# Designing a minibinder against thioredoxin

The target is thioredoxin: MLLKTQSMPIEIVKIHSAEEFKQLKSDYSEKILIIDFWAVWCSPCMMFAPVFEKLQKELYKEFIFVKVNVDEVGAIAQEYRITGIPTTLFIKNDKVIHKVVGAVNEDHLRRVLEKLRSFT

The starting binder is: MSLVEKLVEKAKEILEEDVEYYDGVKAEVIGGDVYVYGYVRAYEDDEEYKFIWIFHFYKVGDKWKYRVAVMQQ

This is the structural model for those sequences.
């Protein structure tokens, strides 16, 4: 097994199992994970995706951007009690530090991230 | 209580009692499915945001299931 504890992912991390998610949280426990919960049938999720992608391209050195398809890995969505999508969870040290429900615009998400930068 | 009314009440339970609506809750029936729209206010740092919560209720066999999408107005 390759050890991946220091380098930041360059691309969005796509989670395909609960075990992958557990490993990601362990590997990057000190970083803020930004998790987009989405599904193929969700039109607002499709509208949100470009916002999420834009921010990932700008901020990947600072944050870990993650996507979880709720139909593929429903157990993760159930664990975090995701009731509507898209939902963006923010996790650090295996704790949810913030939650944004809905396809929000870029300015909204940037304000959240600025607030969370002070979280240490 | 009608089926639609029961599903509207289900949607309100999912949204919880503390939610503030800016234009109520509306429903429509399309092809045997029921769509419930919750027009919801939320606040982030005293900034008001308006969302539409879209509940899509559908049958699989004899059971009702649902899925929920949320968009900013």
């Amino acid at each position: 097994m390759l050890l991946k504890t220091q380098s930041m992912p360059i691309e969005i991390v796509k989670i395909h199992s609960a075990e992958e998610f557990k490993q990601l949280k362990s590997d990057y426990s000190e970083k803020i994970l930004i998790i987009d919960f989405w599904a193929v049938w969700c039109s607002p999720c499709m509208m949100f995706a470009p916002v999420f992608e834009k921010l990932q391209k700008e901020l990947y050195k600072e944050f870990i951007f993650v996507k979880v398809n709720v139909d593929e890995v429903g157990a993760i969505a159930q664990e975090y009690r995701i009731t509507g999508i898209p939902t963006t969870l923010f996790i650090k040290n295996d704790k949810v530090i913030h939650k944004v429900v809905g396809a929000v615009n870029e300015d909204h998400l940037r304000r959240v991230l600025e607030k969370l930068r002070s979280f240490t | 209580m009608s089926l639609v009314e029961k599903l509207v009440e289900k949607a309100k339970e999912i949204l919880e009692e503390d939610v503030e609506y800016y234009d109520g809750v509306k429903a429509e029936v399309i092809g045997g499915d029921v769509y419930v729209y919750g027009y919801v206010r939320a606040y982030e740092d005293d900034e008001e945001y308006k969302f539409i919560w879209i509940f899509h209720f559908y049958k699989v066999g004899d059971k009702w299931k649902y899925r929920v999408a949320v968009m900013q107005q």

All structures and binding outcomes described here are computed predictions, not measurements.

## Binder strands 3 and 4

The first variant is E47I+Q72L. Binder E47 has no steady contact, while Q72 rests on target V104 and hydrogen-bonds to the target backbone at A103 and N105. With these changes, the binder is predicted to bind better, and it becomes the running best. L72 only grazes the target, but I47 meets target R111 and binder D18 gains a hydrogen bond to target T83, which may outweigh that loss.

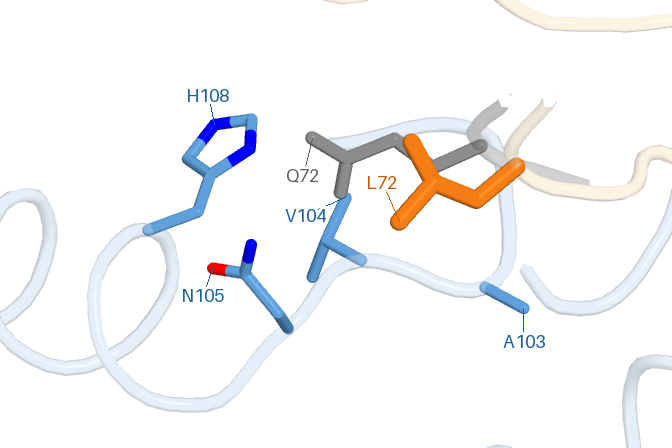
Q72L near target A103, V104, N105 and H108, with the old side chain gray, the new one orange and target residues blue. The close-ups each come from a single predicted structure, whose polar contacts are dashed; some don't hold up in repeat predictions, and the text doesn't count them.

F51E+R67K replaces a ring lying against target G102 and V104 and an arginine against target W41. The pair is predicted to be strongly unfavorable for binding and is dropped. K67 keeps its contact, but E51 hardly reaches target V101, and binder V70 loses its backbone bond to target A103. A carboxylate probably suits this nonpolar patch poorly.

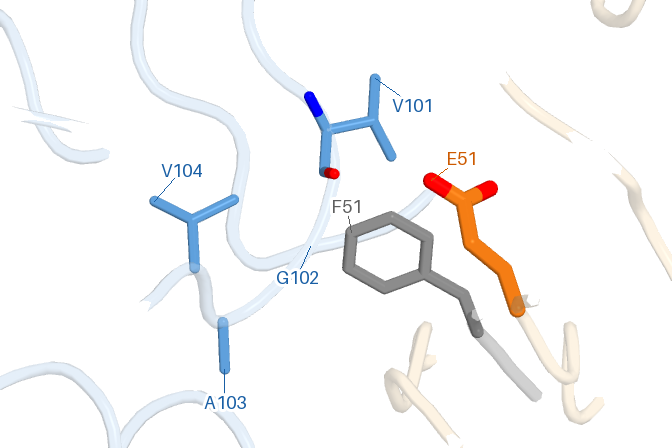
F51E beside target V101, G102, A103 and V104.

Y49K+V68T alters Y49, which touches target H108 and hydrogen-bonds to target R111, and V68, which touches target T83 and G84 and pairs backbones with target I85. The predicted effect on binding is strongly negative. No reliable pose emerges, so contacts cannot explain the result.

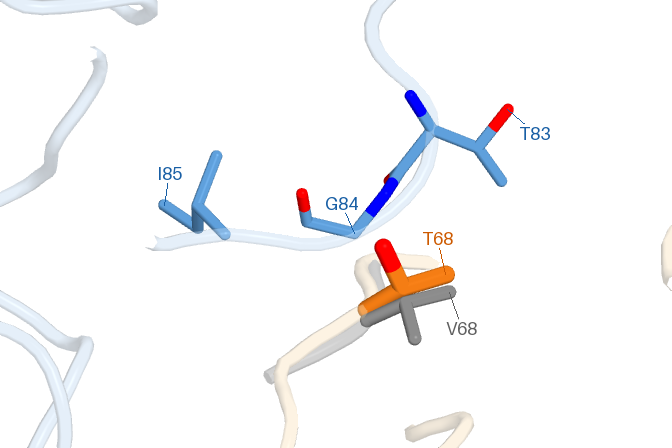
V68T laid onto the earlier design's pose, near target T83, G84 and I85.

D18I+Y49L removes the side chains that hydrogen-bond to target T83 and R111. Upon these changes, the complex is expected to form less readily. I18 still leans on target T83, while L49 only brushes target H108. The missing polar contacts are a plausible cause.

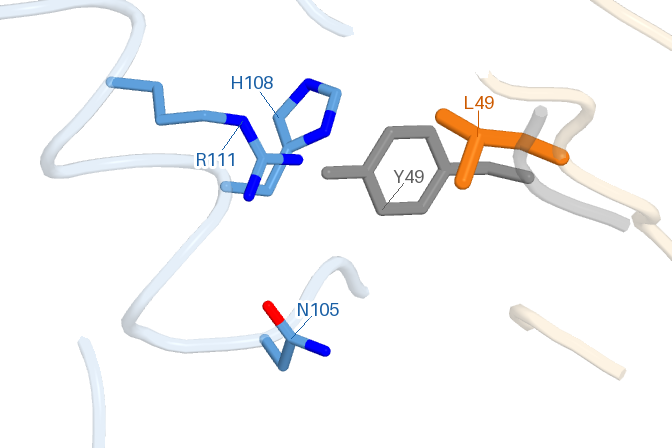
Y49L near target N105, H108 and R111.

## Around target V104 and H108

In A42E+M71I+L72E, the old A42 has no steady partner, M71 touches target P44, and L72 grazes target A103 and N105. If these changes are made, the binder is predicted to bind better, making this the running best. I71 reaches target P44, M47 and A103. E72 recovers the original glutamine's contacts and also packs against and hydrogen-bonds to target H108, although binder E44 lets go of target H98 and H108. E42 makes no steady contact, so positions 71 and 72 likely supply the gain.

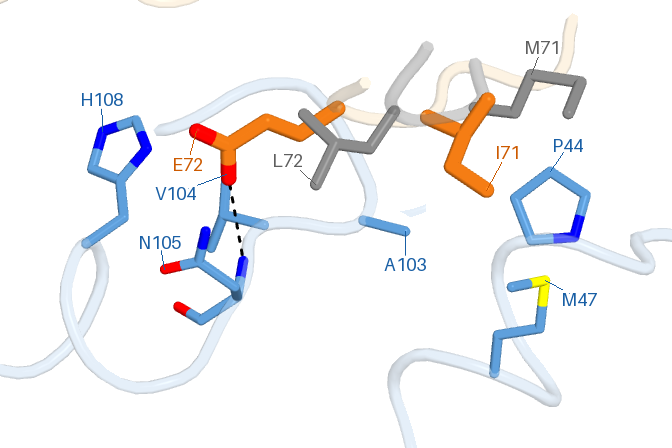
L72E and M71I among target P44, M47, A103, V104, N105 and H108.

E44I+E72A changes E44, salt-bridged to target K115, and E72, bonded to target A103, N105 and H108. It is computed to be highly unfavorable for binding. I44 lies against target H108, A72 scarcely meets target A103, and binder I71 loses some packing. Stripping polar anchors from both positions probably explains the drop.

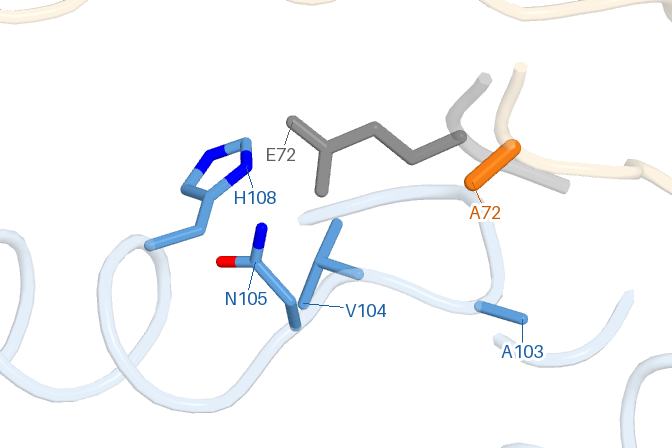
E72A beside target A103, V104, N105 and H108.

Y49K+I71K+E72F replaces the partners of target R111, M47 and N105, respectively. Its modelled effect on binding is sharply negative. K49 sits near the like charge of target R111, K71 keeps only target P44, and F72 covers target A103 and V104 without the former hydrogen bonds. Repulsion and lost bonds may both contribute.

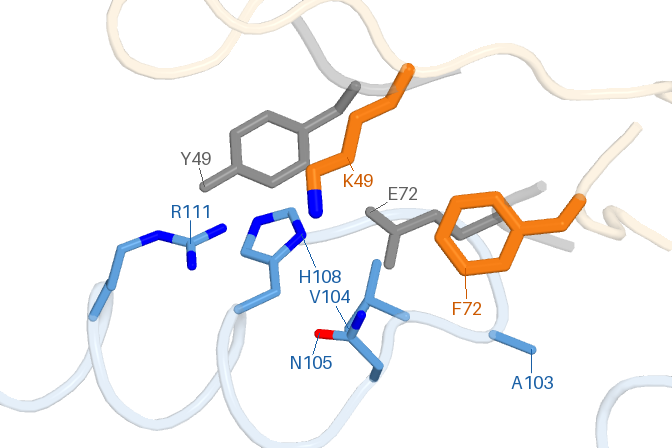
E72F and Y49K near target A103, V104, N105, H108 and R111.

I47W+F51K changes the residues resting on target R111 and V104. Upon this pair, the complex is predicted to form more readily, and the variant becomes the running best. W47 stays on target R111, and K51 hydrogen-bonds to the backbone of target V101. An indole may offer arginine a broader surface, and lysine can donate a bond that glutamate cannot, but the contributions are not separated.

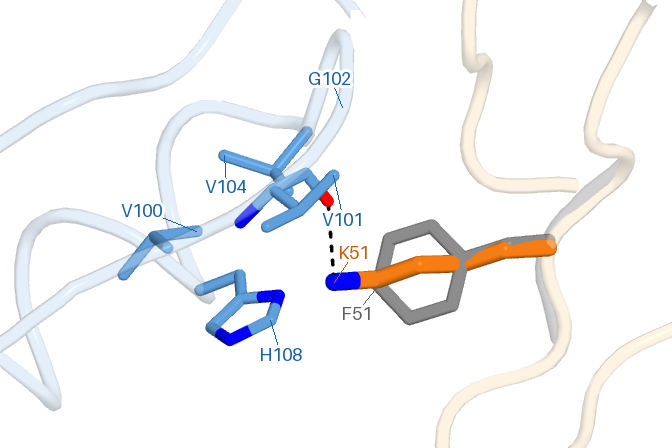
F51K near target V100, V101, G102, V104 and H108.

## Along the edge of binder strand 4

V68H+E72W alters residues that pair backbones with target I85 and A103. With both changes, the binder is expected to bind far worse. The pose shifts: H68 reaches target V70 and I82, W72 moves to target S43, P44 and M47, and the binder's own V70 loses its bond to target I85. The added bulk seems to push the strand out of register.

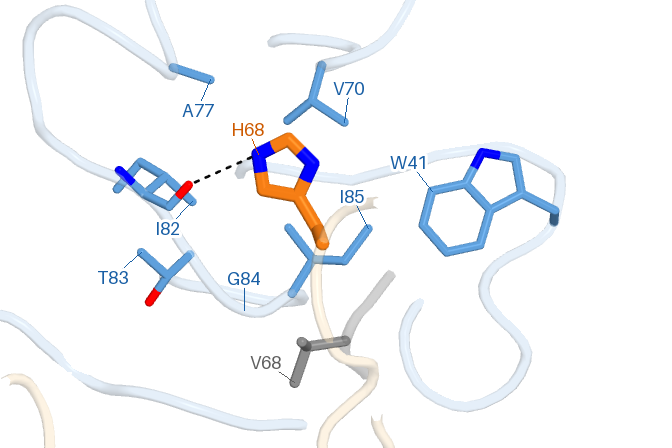
V68H among target W41, V70, A77, I82, T83, G84 and I85.

In D45F+R67Y+E72N, the old residues form a salt bridge with target K115, touch target W41 and bond to target A103 and H108, respectively. The combination is predicted to be very unfavorable for binding. F45 contacts target H98, V112 and K115, Y67 stays on target W41, and N72 keeps only target V104. Binder E44 also loses its salt bridge, so new packing apparently fails to replace the polar contacts.

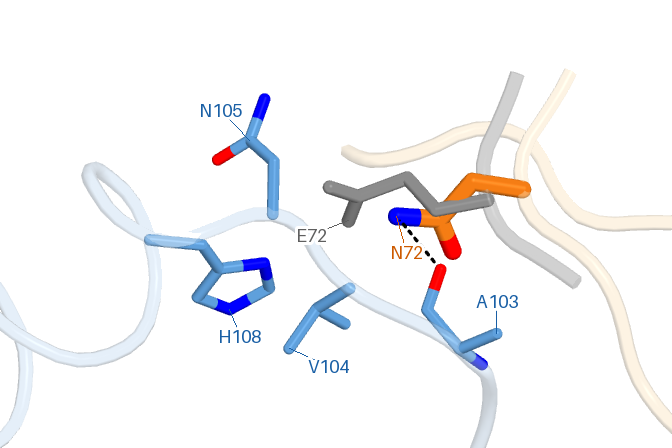
E72N beside target A103, V104, N105 and H108.

D45E+V68Y lengthens an acid paired with target K115 and enlarges the valine over target G84. The computed effect on binding is strongly negative. E45 finds no steady partner, and Y68 spreads toward target W41, A77 and I82 as the pose shifts. Binder A69 now pairs with target T83, as it does alongside V68H, again suggesting that a ring at 68 displaces the strand.

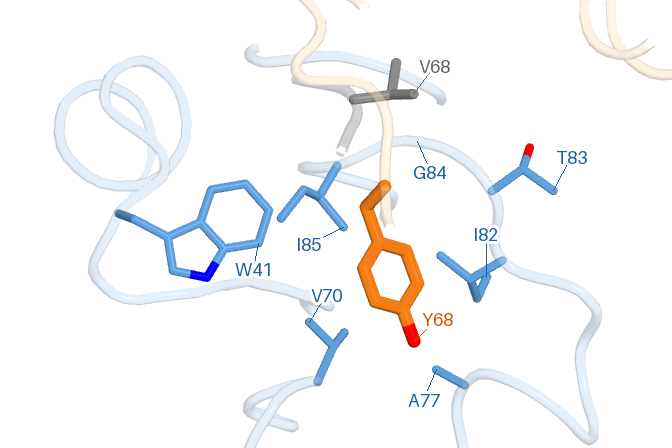
V68Y among target W41, V70, A77, I82, T83, G84 and I85.

D18T+R67L+E72K replaces partners of target T83, W41 and H108. Upon these changes, the complex is predicted to form much less readily. The binder cannot be placed with confidence, leaving the cause open.

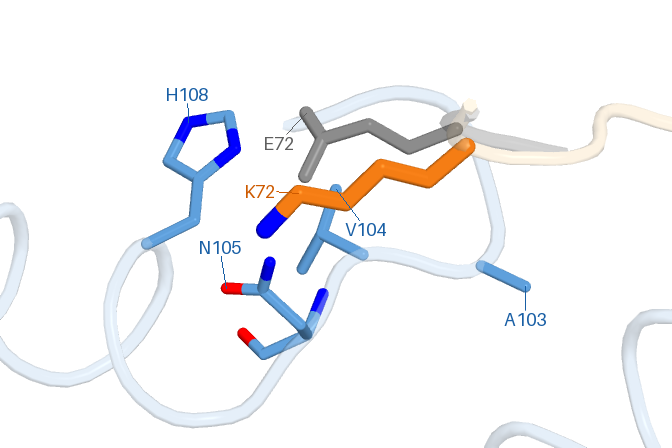
E72K laid onto the earlier design's pose, near target A103, V104, N105 and H108.

Y49W+R67M changes the tyrosine against target H108 and R111 and the arginine against target W41. If both changes are made, the binder is predicted to bind far worse. The new residues keep those neighbors, but W49 lacks the hydrogen bond to target R111. That may matter, though the contacts hardly explain so large a loss.

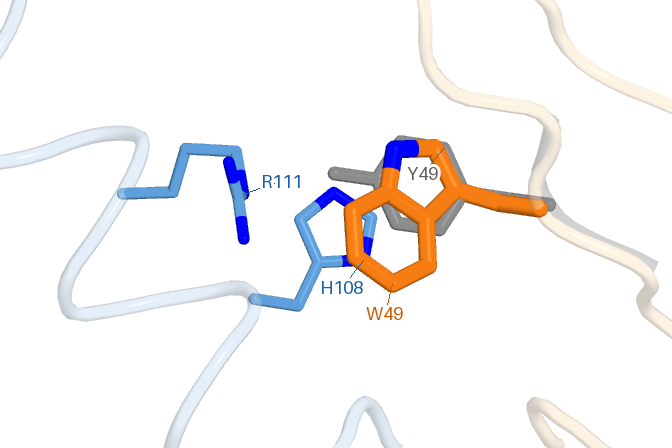
Y49W beside target H108 and R111.

## Binder helix 1 and the sheet

I14T+D18Q lies in helix 1, where I14 grazes target T83 and D18 hydrogen-bonds to it. The pair is predicted to be about neutral for binding and is not kept. T14 remains marginal and Q18 touches target T83 without the bond, suggesting that this bond is dispensable.

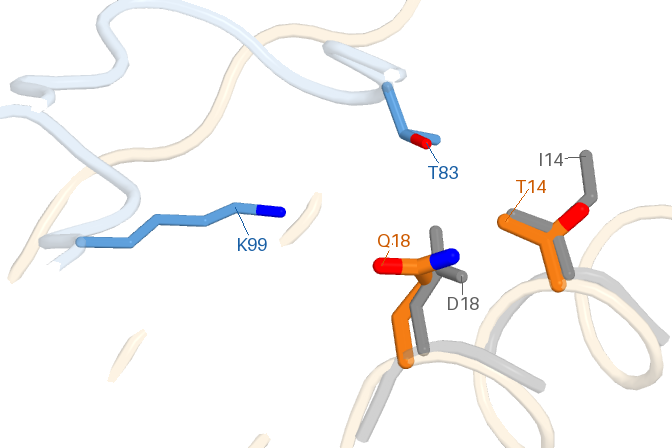
D18Q and I14T near target T83 and K99.

W47D+V68Q replaces the side chains lying on target R111 and G84. Its expected effect on binding is negative. D47 forms a salt bridge with target R111, and Q68 bonds to the backbone of target T83 while staying paired with target I85. These gains perhaps fail to cover the lost packing and the broken bridge between binder E44 and target K115.

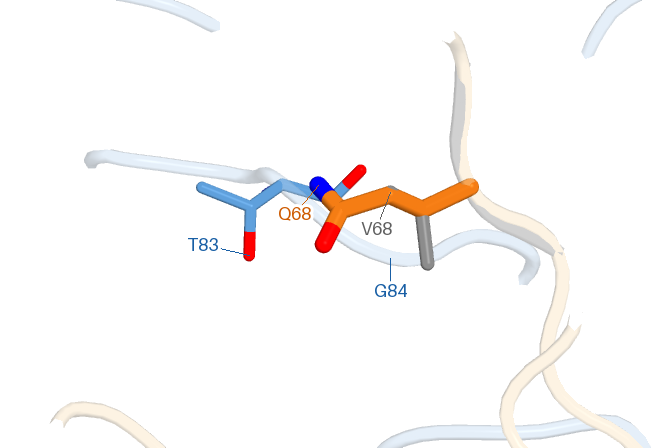
V68Q beside target T83 and G84.

In E44D+A69T+V70A, E44 starts out bonded to target H98 and K115, A69 touches target P44, and V70 touches target G84, V101 and G102. Upon these changes, the complex is predicted to form about as readily, so the running best stands. D44 keeps both partners, T69 adds target W41, C42 and I85, and A70 retains only its backbone bonds. Packing gained at 69 may offset that lost at 70.

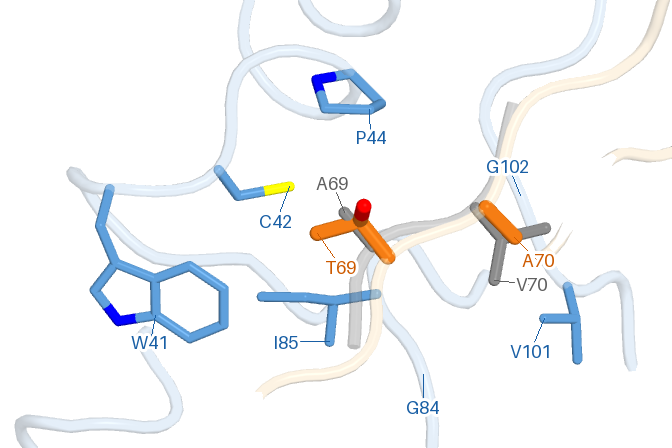
V70A and A69T among target W41, C42, P44, G84, I85, V101 and G102.

Y49Q+I71V shrinks the tyrosine on target H108 and R111 and the isoleucine on target P44 and M47. With these changes, the binder is expected to bind worse. Q49 hydrogen-bonds to target H108 but misses R111, V71 misses target M47, and binder D45 loses its salt bridge. The smaller side chains probably cover too little surface.

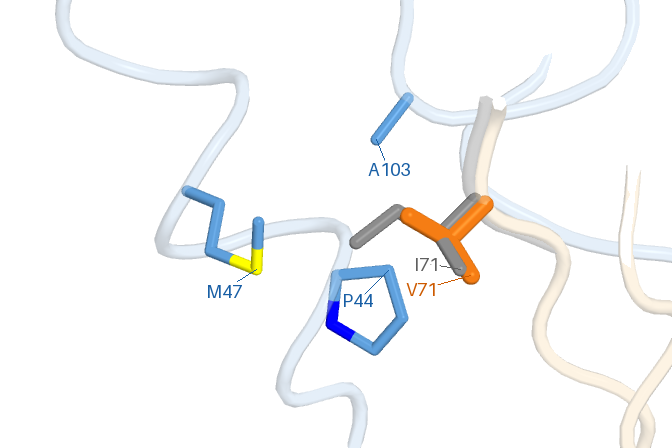
I71V near target P44, M47 and A103.

## The whole interface

The overall best carries A42E+E47W+F51K+M71I+Q72E. It has a confidently modelled interface and is predicted to bind far better than the starting binder.

Its sequence is: MSLVEKLVEKAKEILEEDVEYYDGVKAEVIGGDVYVYGYVREYEDDWEYKKIWIFHFYKVGDKWKYRVAVIEQ

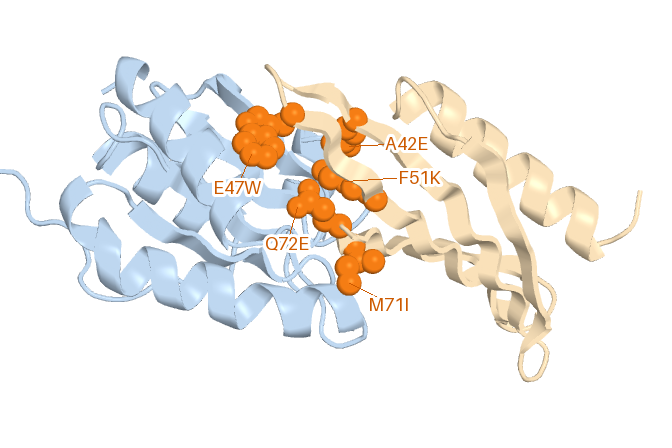
The final complex, with the target pale blue, the binder pale orange and side chains that differ from the start as orange spheres.

The predictions favor a binder strand whose backbone pairs with target I85 and A103 through positions 68, 70 and 72. Along it, they favor compact valine at 68, isoleucine at 71 to reach target P44 and M47, and glutamate at 72 to bond with target H108. Alanine at 70 is tolerated in a variant that also has threonine at 69.

Beside this strand, they favor tyrosine at 49 and tryptophan at 47 against target R111, lysine at 51 as a donor to the backbone of target V101, and acids at 44 and 45 facing target K115. Arginine at 67, against target W41, looks worth keeping: every variant replacing it fares far worse in the predictions, although its contacts do not show why. Binder positions 14 and 18 appear more forgiving.

The predictions disfavor rings at 68, an acid at 51, a positive charge at 49, and giving up the hydrogen bonds of Y49 or E72 for packing alone. Every variant combines changes, so each preference for a single position remains an inference.